Interviewer: What surface does the binder cover on this F-box/LRR-repeat protein from Stephania cephalantha?

The target sequence is: MSCLRSINLSRSRFLSHTGLSNLVVNCQYLVEIDLSGVTKLTDLGALAISKASNLEKLWLAVCRLITDVGIGYIADGCRKLKLIDLRWCLGVGDLGVGLIAVKCEEIRSLYLSYVNVSLIFAQTLSLSC

The starting 63-residue minibinder is: MLLIIEVEIRGRRITMVSSSDDATVEELKAYARRLISALRAQLPPDQPLYYRVFINGEEVEVD

In silico complex, binder last:
């Protein structure tokens, strides 16, 4: 477990924030985590990720429930982050992007999606239901 | 369409990449302005922010 540096959890349907927290705590050398398509992942999951202080690469494509609050947690905790994928993270706005760019002092690459304002609004309403 | 924003903050270079099938050049320019403004808002007033914006590989003006 202590040797694990990279883990792919993409499209996991039943990953809880508690399970993610335990994974991060027990795998202190994690450098890369792929959580793309984990659509139930919330800001509590982002808080769990923030404990991965050696994390360099984070893939969060299509994590629709994460907001700028969750991104703030990641920016505060993942100080070695070099790459983050935020494509189709519809809950993350300009504030969250700015937090990563300014606070993650080793950041080099951010992947984003331009989304029409009408689509963002529709997606937000769907998530609220 | 491919939007690339190269940003420099305190000597640190950051590349922001966004792709879109449906956006116009003017929509991507507006998006770039918003992102740059959001970065500016989180920096001290006297902290320099340098940037270059590219759409489909061609540098564009967004100011």
């Amino acid at each position: 477990m202590s040797c694990l540096r990279s883990i792919n959890l993409s499209r996991s349907r039943f990953l809880s924030h508690t399970g993610l927290s335990n994974l991060v705590v027990n795998c202190q050398y994690l450098v890369e985590i792929d959580l793309s398509g984990v659509t139930k992942l919330t800001d509590l999951g982002a808080l769990a990720i923030s404990k991965a202080s050696n994390l360099e690469k984070l893939w969060l494509a299509v994590c629709r429930l994460i907001t700028d609050v969750g991104i703030g947690y990641i920016a505060d905790g993942c100080r070695k982050l070099k790459l983050i994928d935020l494509r189709w993270c519809l809950g993350v706005g300009d504030l969250g992007v700015g937090l990563i760019a300014v606070k993650c002092e080793e950041i080099r690459s951010l992947y984003l999606s331009y989304v029409n304002v009408s689509l963002i609004f529709a997606q937000t309403l769907s998530l609220s239901c | 369409m491919l939007l690339i924003i190269e940003v420099e903050i305190r000597g640190r270079r950051i590349t922001m990449v966004s792709s879109s099938d449906d956006a116009t050049v003017e929509e991507l320019k507006a998006y770039a302005r918003r992102l740059i403004s959001a970065l500016r808002a989180q920096l001290p007033p006297d902290q320099p922010l340098y940037y270059r914006v590219f759409i489909n590989g061609e540098e564009v003006e967004v100011d």

Designer: It covers a helix, a strand and nearby loops. The binder's second strand pairs with target L110 and L112, while its helix lies across target D94 to V102. All structures and binding outcomes here are computed, not measured.

Interviewer: Take L39K, where the binder's helix rests on target A101. Is the predicted binder better or worse?

Designer: Far worse, with no reliable pose. Lysine probably buries a charge against a nonpolar patch.

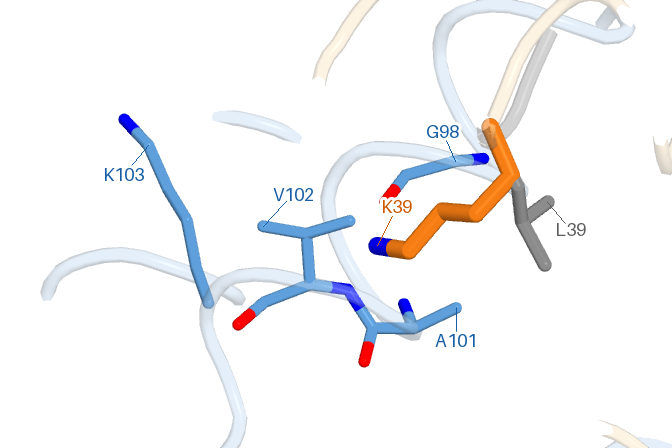
L39K overlaid on the earlier pose near target G98, A101 and V102, with the old side chain gray, the new orange and the target blue. Dashes in these pictures mark polar contacts in a single prediction; the text follows the consensus of the predictions, so the two can differ.

Interviewer: Binder R12 lies against target E105 and hydrogen-bonds to the backbone of A101, C104 and E105. Does R12Y improve predicted affinity over the template, our best design so far?

Designer: No, it is poorer. Tyrosine bonds to the A101 and V102 backbone instead, and binder Q42 loses its backbone bonds. Arginine may better suit the exposed carbonyls where the target helix ends.

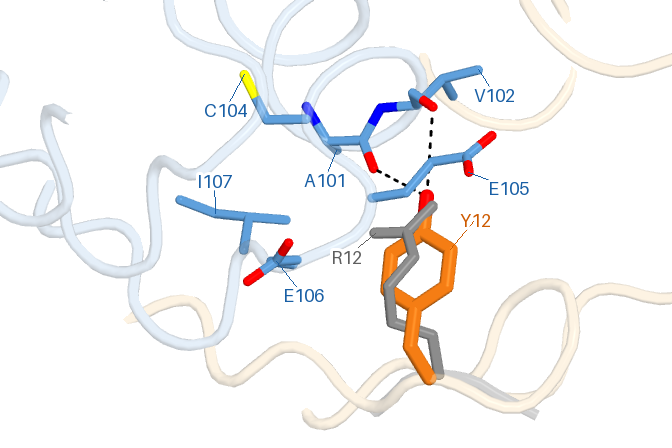
R12Y near target A101, V102, C104 and E105.

Interviewer: Binder S20 touches target Y114. Does S20Q enhance modelled affinity?

Designer: No, it is comparable. Glutamine adds a hydrogen bond to the Y114 backbone, which perhaps just replaces one with water.

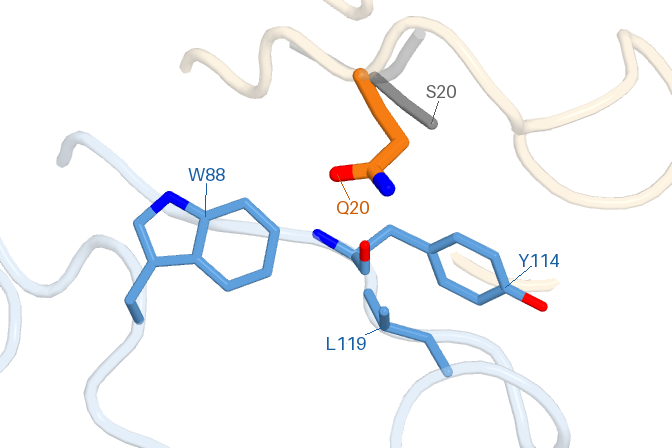
S20Q near target W88, Y114 and L119.

Interviewer: Binder S19 only grazes target L112 to Y114. Is the S19V mutant predicted to outperform the template?

Designer: No, it is on par. Valine merely brushes L112, so little seems at stake.

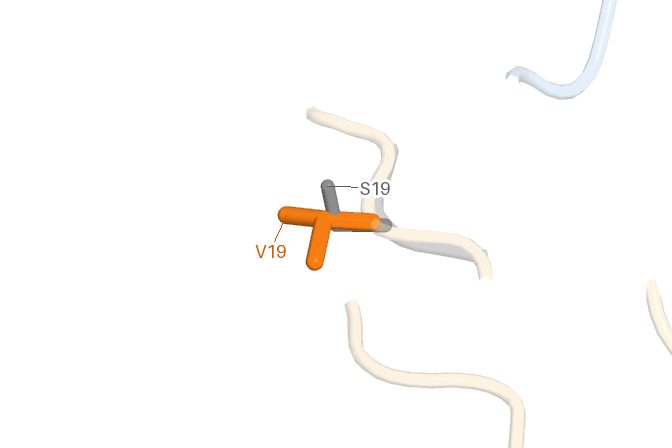
S19V, with no target residue close enough to draw.

Interviewer: Binder V17 pairs with target L110 and L112 and touches Y111. Which way does V17E push predicted binding?

Designer: It stays put. Those contacts persist, though binder Q42 loses its backbone bonds. Strand pairing uses the main chain, which may explain the tolerance.

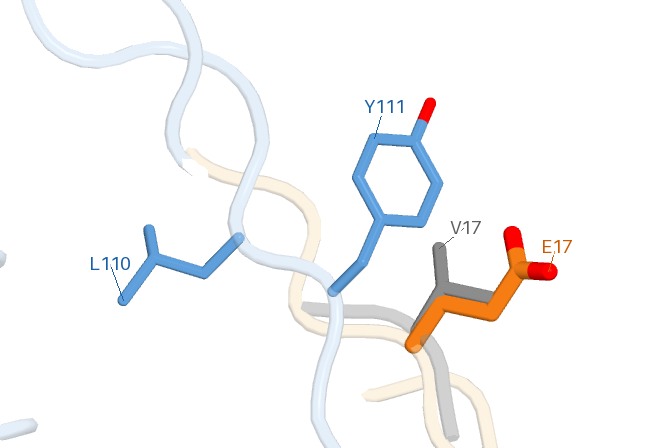
V17E beside target L110 and Y111.

Interviewer: Binder E27 leans on target Y114. Is E27D bad news for predicted binding?

Designer: Neither good nor bad. The shorter acid still reaches Y114.

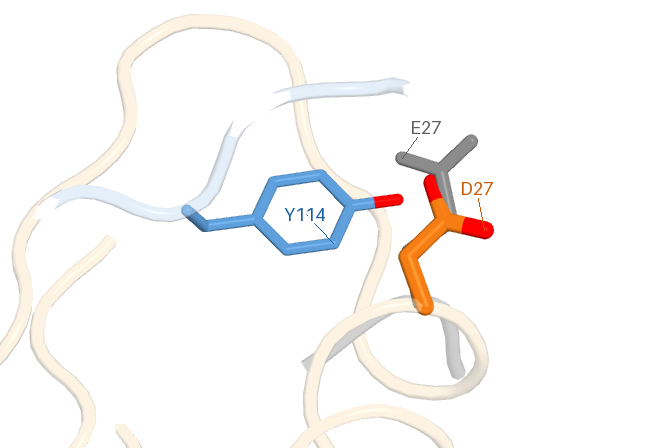
E27D beside target Y114.

Interviewer: Now combine V17I in the paired strand with E27G and Y31R, replacing binder residues that touch target Y114. Better or worse in the model?

Designer: Worse. I17 keeps the pairing and R31 gains a salt bridge to target D94, but G27 nearly lets go of Y114, and binder S18 loses its bond to L112. Glycine may also weaken the helix, though no substitution can be singled out.

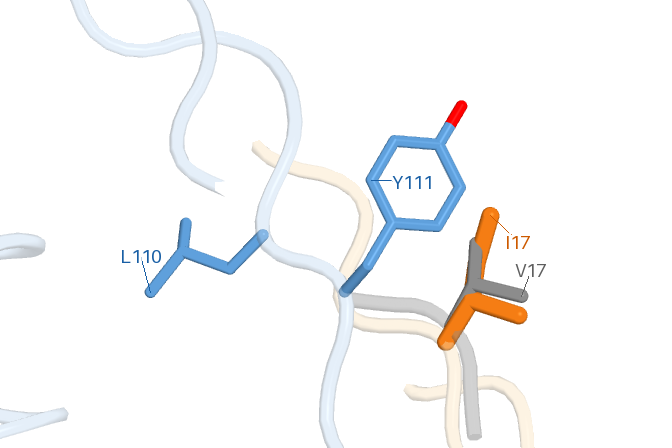
V17I beside target L110 and Y111.

Interviewer: V17Y beside target Y111 and E27D beside Y114 come with D21R, in a binder loop without steady target contact. Is predicted affinity better?

Designer: Yes, and this mutant becomes the template. Y17 and D27 keep the same partners and R21 stays free, so contacts don't explain the gain. E27D alone is neutral, which suggests a role for aromatic packing by Y17, the charge reversal at 21, or both.

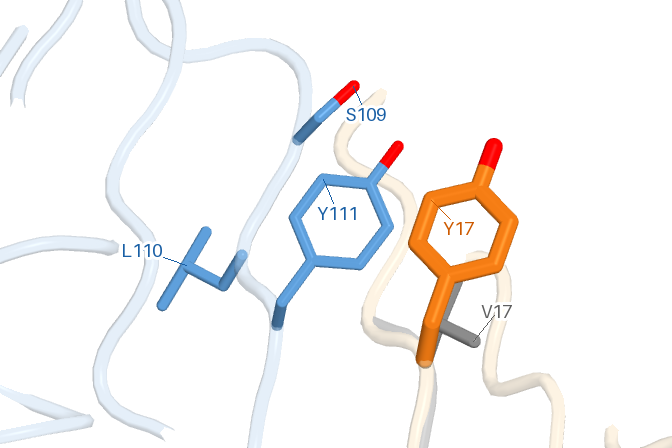
V17Y beside target S109, L110 and Y111.

Interviewer: In this template, binder Y31 sits against target S113 and Y114 and bonds to the S113 backbone. Does Y31H enhance computed affinity?

Designer: No, it diminishes it. Histidine keeps only the Y114 contact, while binder M16 and S18 lose interactions with L112. The smaller ring probably lacks tyrosine's reach.

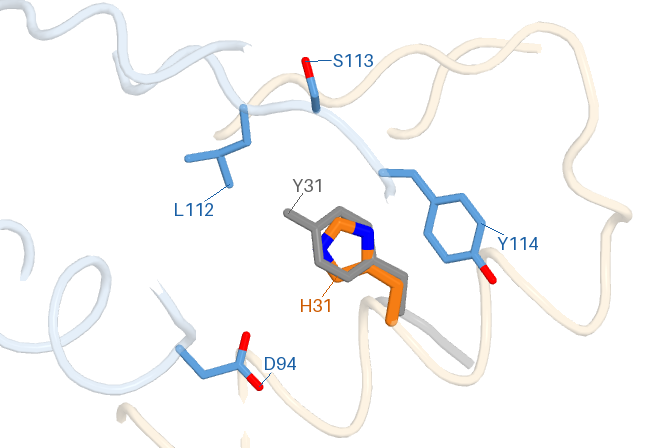
Y31H near target D94, L112, S113 and Y114.

Interviewer: Binder R10 skims target V102, R34 forms a salt bridge with D94, and L39 meets A101. Is R10Y with R34K and L39K predicted to outperform the template?

Designer: No, it falls far short, without a dependable pose. L39K alone does similar damage and could account for this, leaving the other substitutions unjudged.

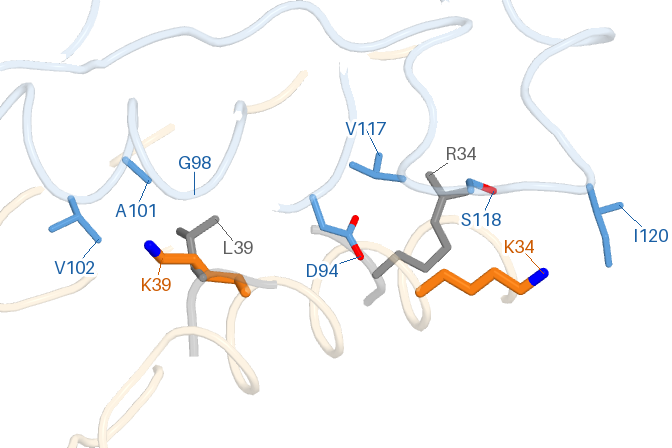
L39K and R34K near target D94, G98, A101 and V102.

Interviewer: Where does L39F, again opposite target A101, push modelled binding?

Designer: Sharply downward. Phenylalanine touches target V97 and G98 as well as A101, but its ring is probably too bulky between the helices.

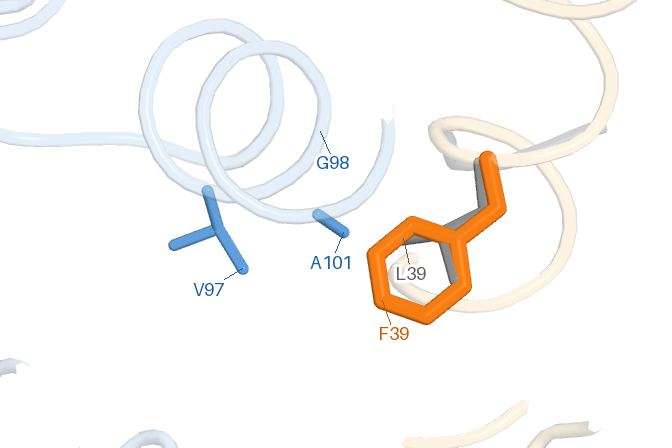
L39F against target V97, G98 and A101.

Interviewer: T15I and Y17V alter binder residues paired with the target strand. With them comes Q42Y, where glutamine touches target G98 and L99 and bonds to the L95 and L99 backbone. Bad news for predicted binding?

Designer: Yes, very. The pairing survives and Y42 spreads onto L95 and V102, but the L99 bond goes, as does binder R12's bond to A101. Crowding by Y42 or losing Y17 could contribute.

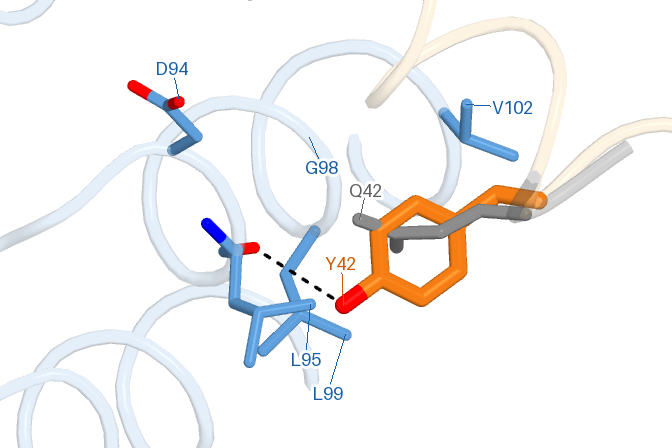
Q42Y near target L95, G98, L99 and V102.

Interviewer: Does L39V, at that same contact with target A101, make a better or worse predicted binder?

Designer: Better, and it becomes the template. Valine still touches A101. Given the lysine and phenylalanine results, I infer a tight space suited to a compact nonpolar side chain.

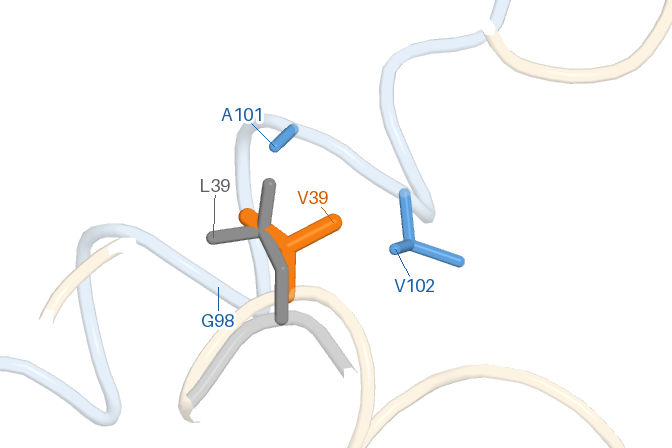
L39V near target G98, A101 and V102.

Interviewer: Binder I9 grazes target A101 and V102, R12 bonds to the A101 and E105 backbone, and L35 covers V97 and L112. Do I9M, R12Y and L35N together improve predicted affinity?

Designer: No, it is far poorer. M9 settles onto A101 and V102, but Y12 loses the E105 bond and N35 hardly reaches its partners. R12Y hurts by itself, and polar asparagine in a hydrophobic patch plausibly adds to that.

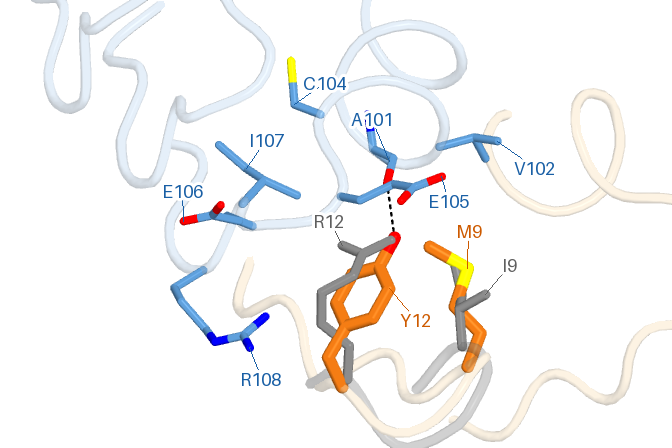
R12Y and I9M near target A101, V102 and E105.

Interviewer: Binder S18 bonds to the backbone of target L112 and Y114, Y31 touches Y114, and R34 bridges to D94. Does S18M with Y31W and R34F enhance modelled affinity?

Designer: No, it is greatly diminished. Those interactions vanish, M18 and F34 meet target V117, and binder S20, A23 and D27 leave Y114. The added bulk may displace this end of the interface, though the substitutions' effects can't be separated.

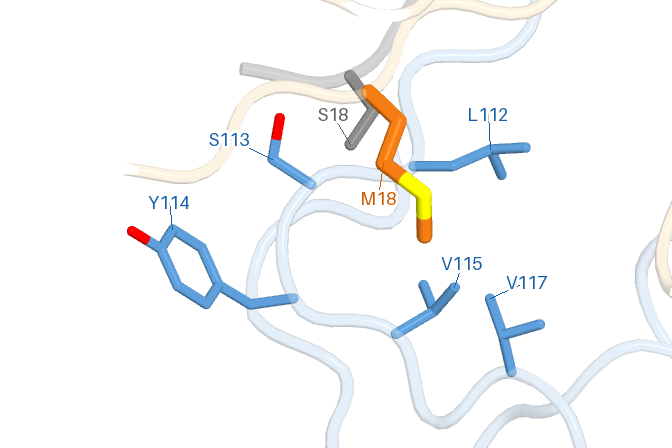
S18M near target L112, Y114 and V117.

Interviewer: Binder E58, in a loop, has no lasting target contact. Is E58R predicted to outperform the template?

Designer: No, it is on par. Arginine also stays clear of the target, so the template stands.

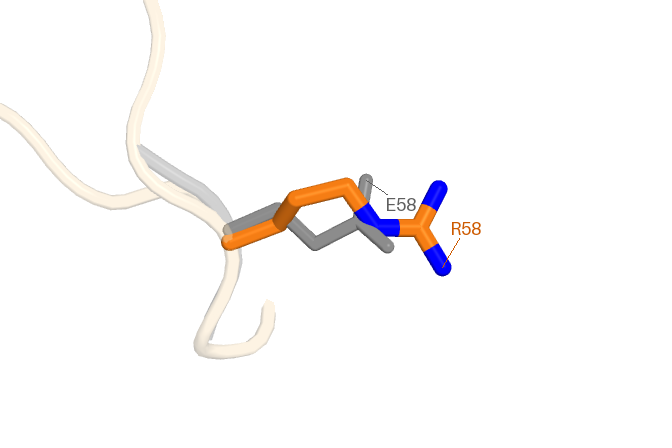
E58R, with no target residue close enough to draw.

Interviewer: Which design is best overall?

Designer: The one carrying V17Y, D21R, E27D and L39V, predicted to bind better than the start and with a confidently modelled interface: MLLIIEVEIRGRRITMYSSSRDATVEDLKAYARRLISAVRAQLPPDQPLYYRVFINGEEVEVD

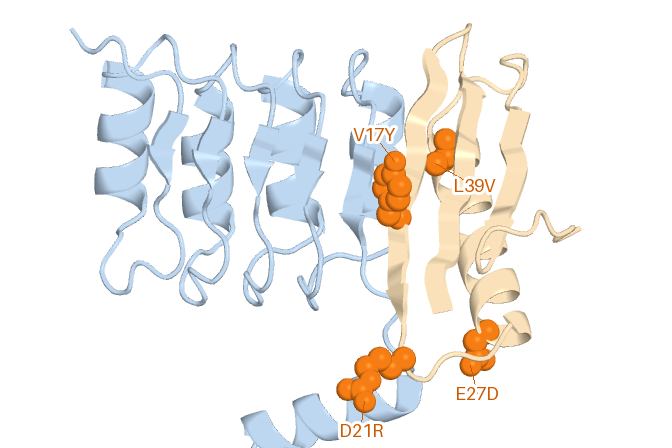
The final complex, with the target pale blue, the binder pale orange and the changed side chains as orange spheres.

Interviewer: What does this target want from a binder?

Designer: The predictions favor backbone pairing from binder positions 15 and 17 to the target strand, with tyrosine at 17 and arginine at 21 supported only in combination. They favor arginine at 12 for the end of the target helix, tyrosine at 31 against Y114, and a small hydrophobic residue at 39 facing A101.

Less directly, they support keeping binder S18 for backbone bonds, R34 for target D94, L35 for V97 and L112, and Q42 along the target helix. Binder positions 19, 20 and 58 tolerate the changes tried, and 27 accepts either acid. Above all, they argue against charge or bulk at 39, and against adding large rings at the expense of existing polar contacts.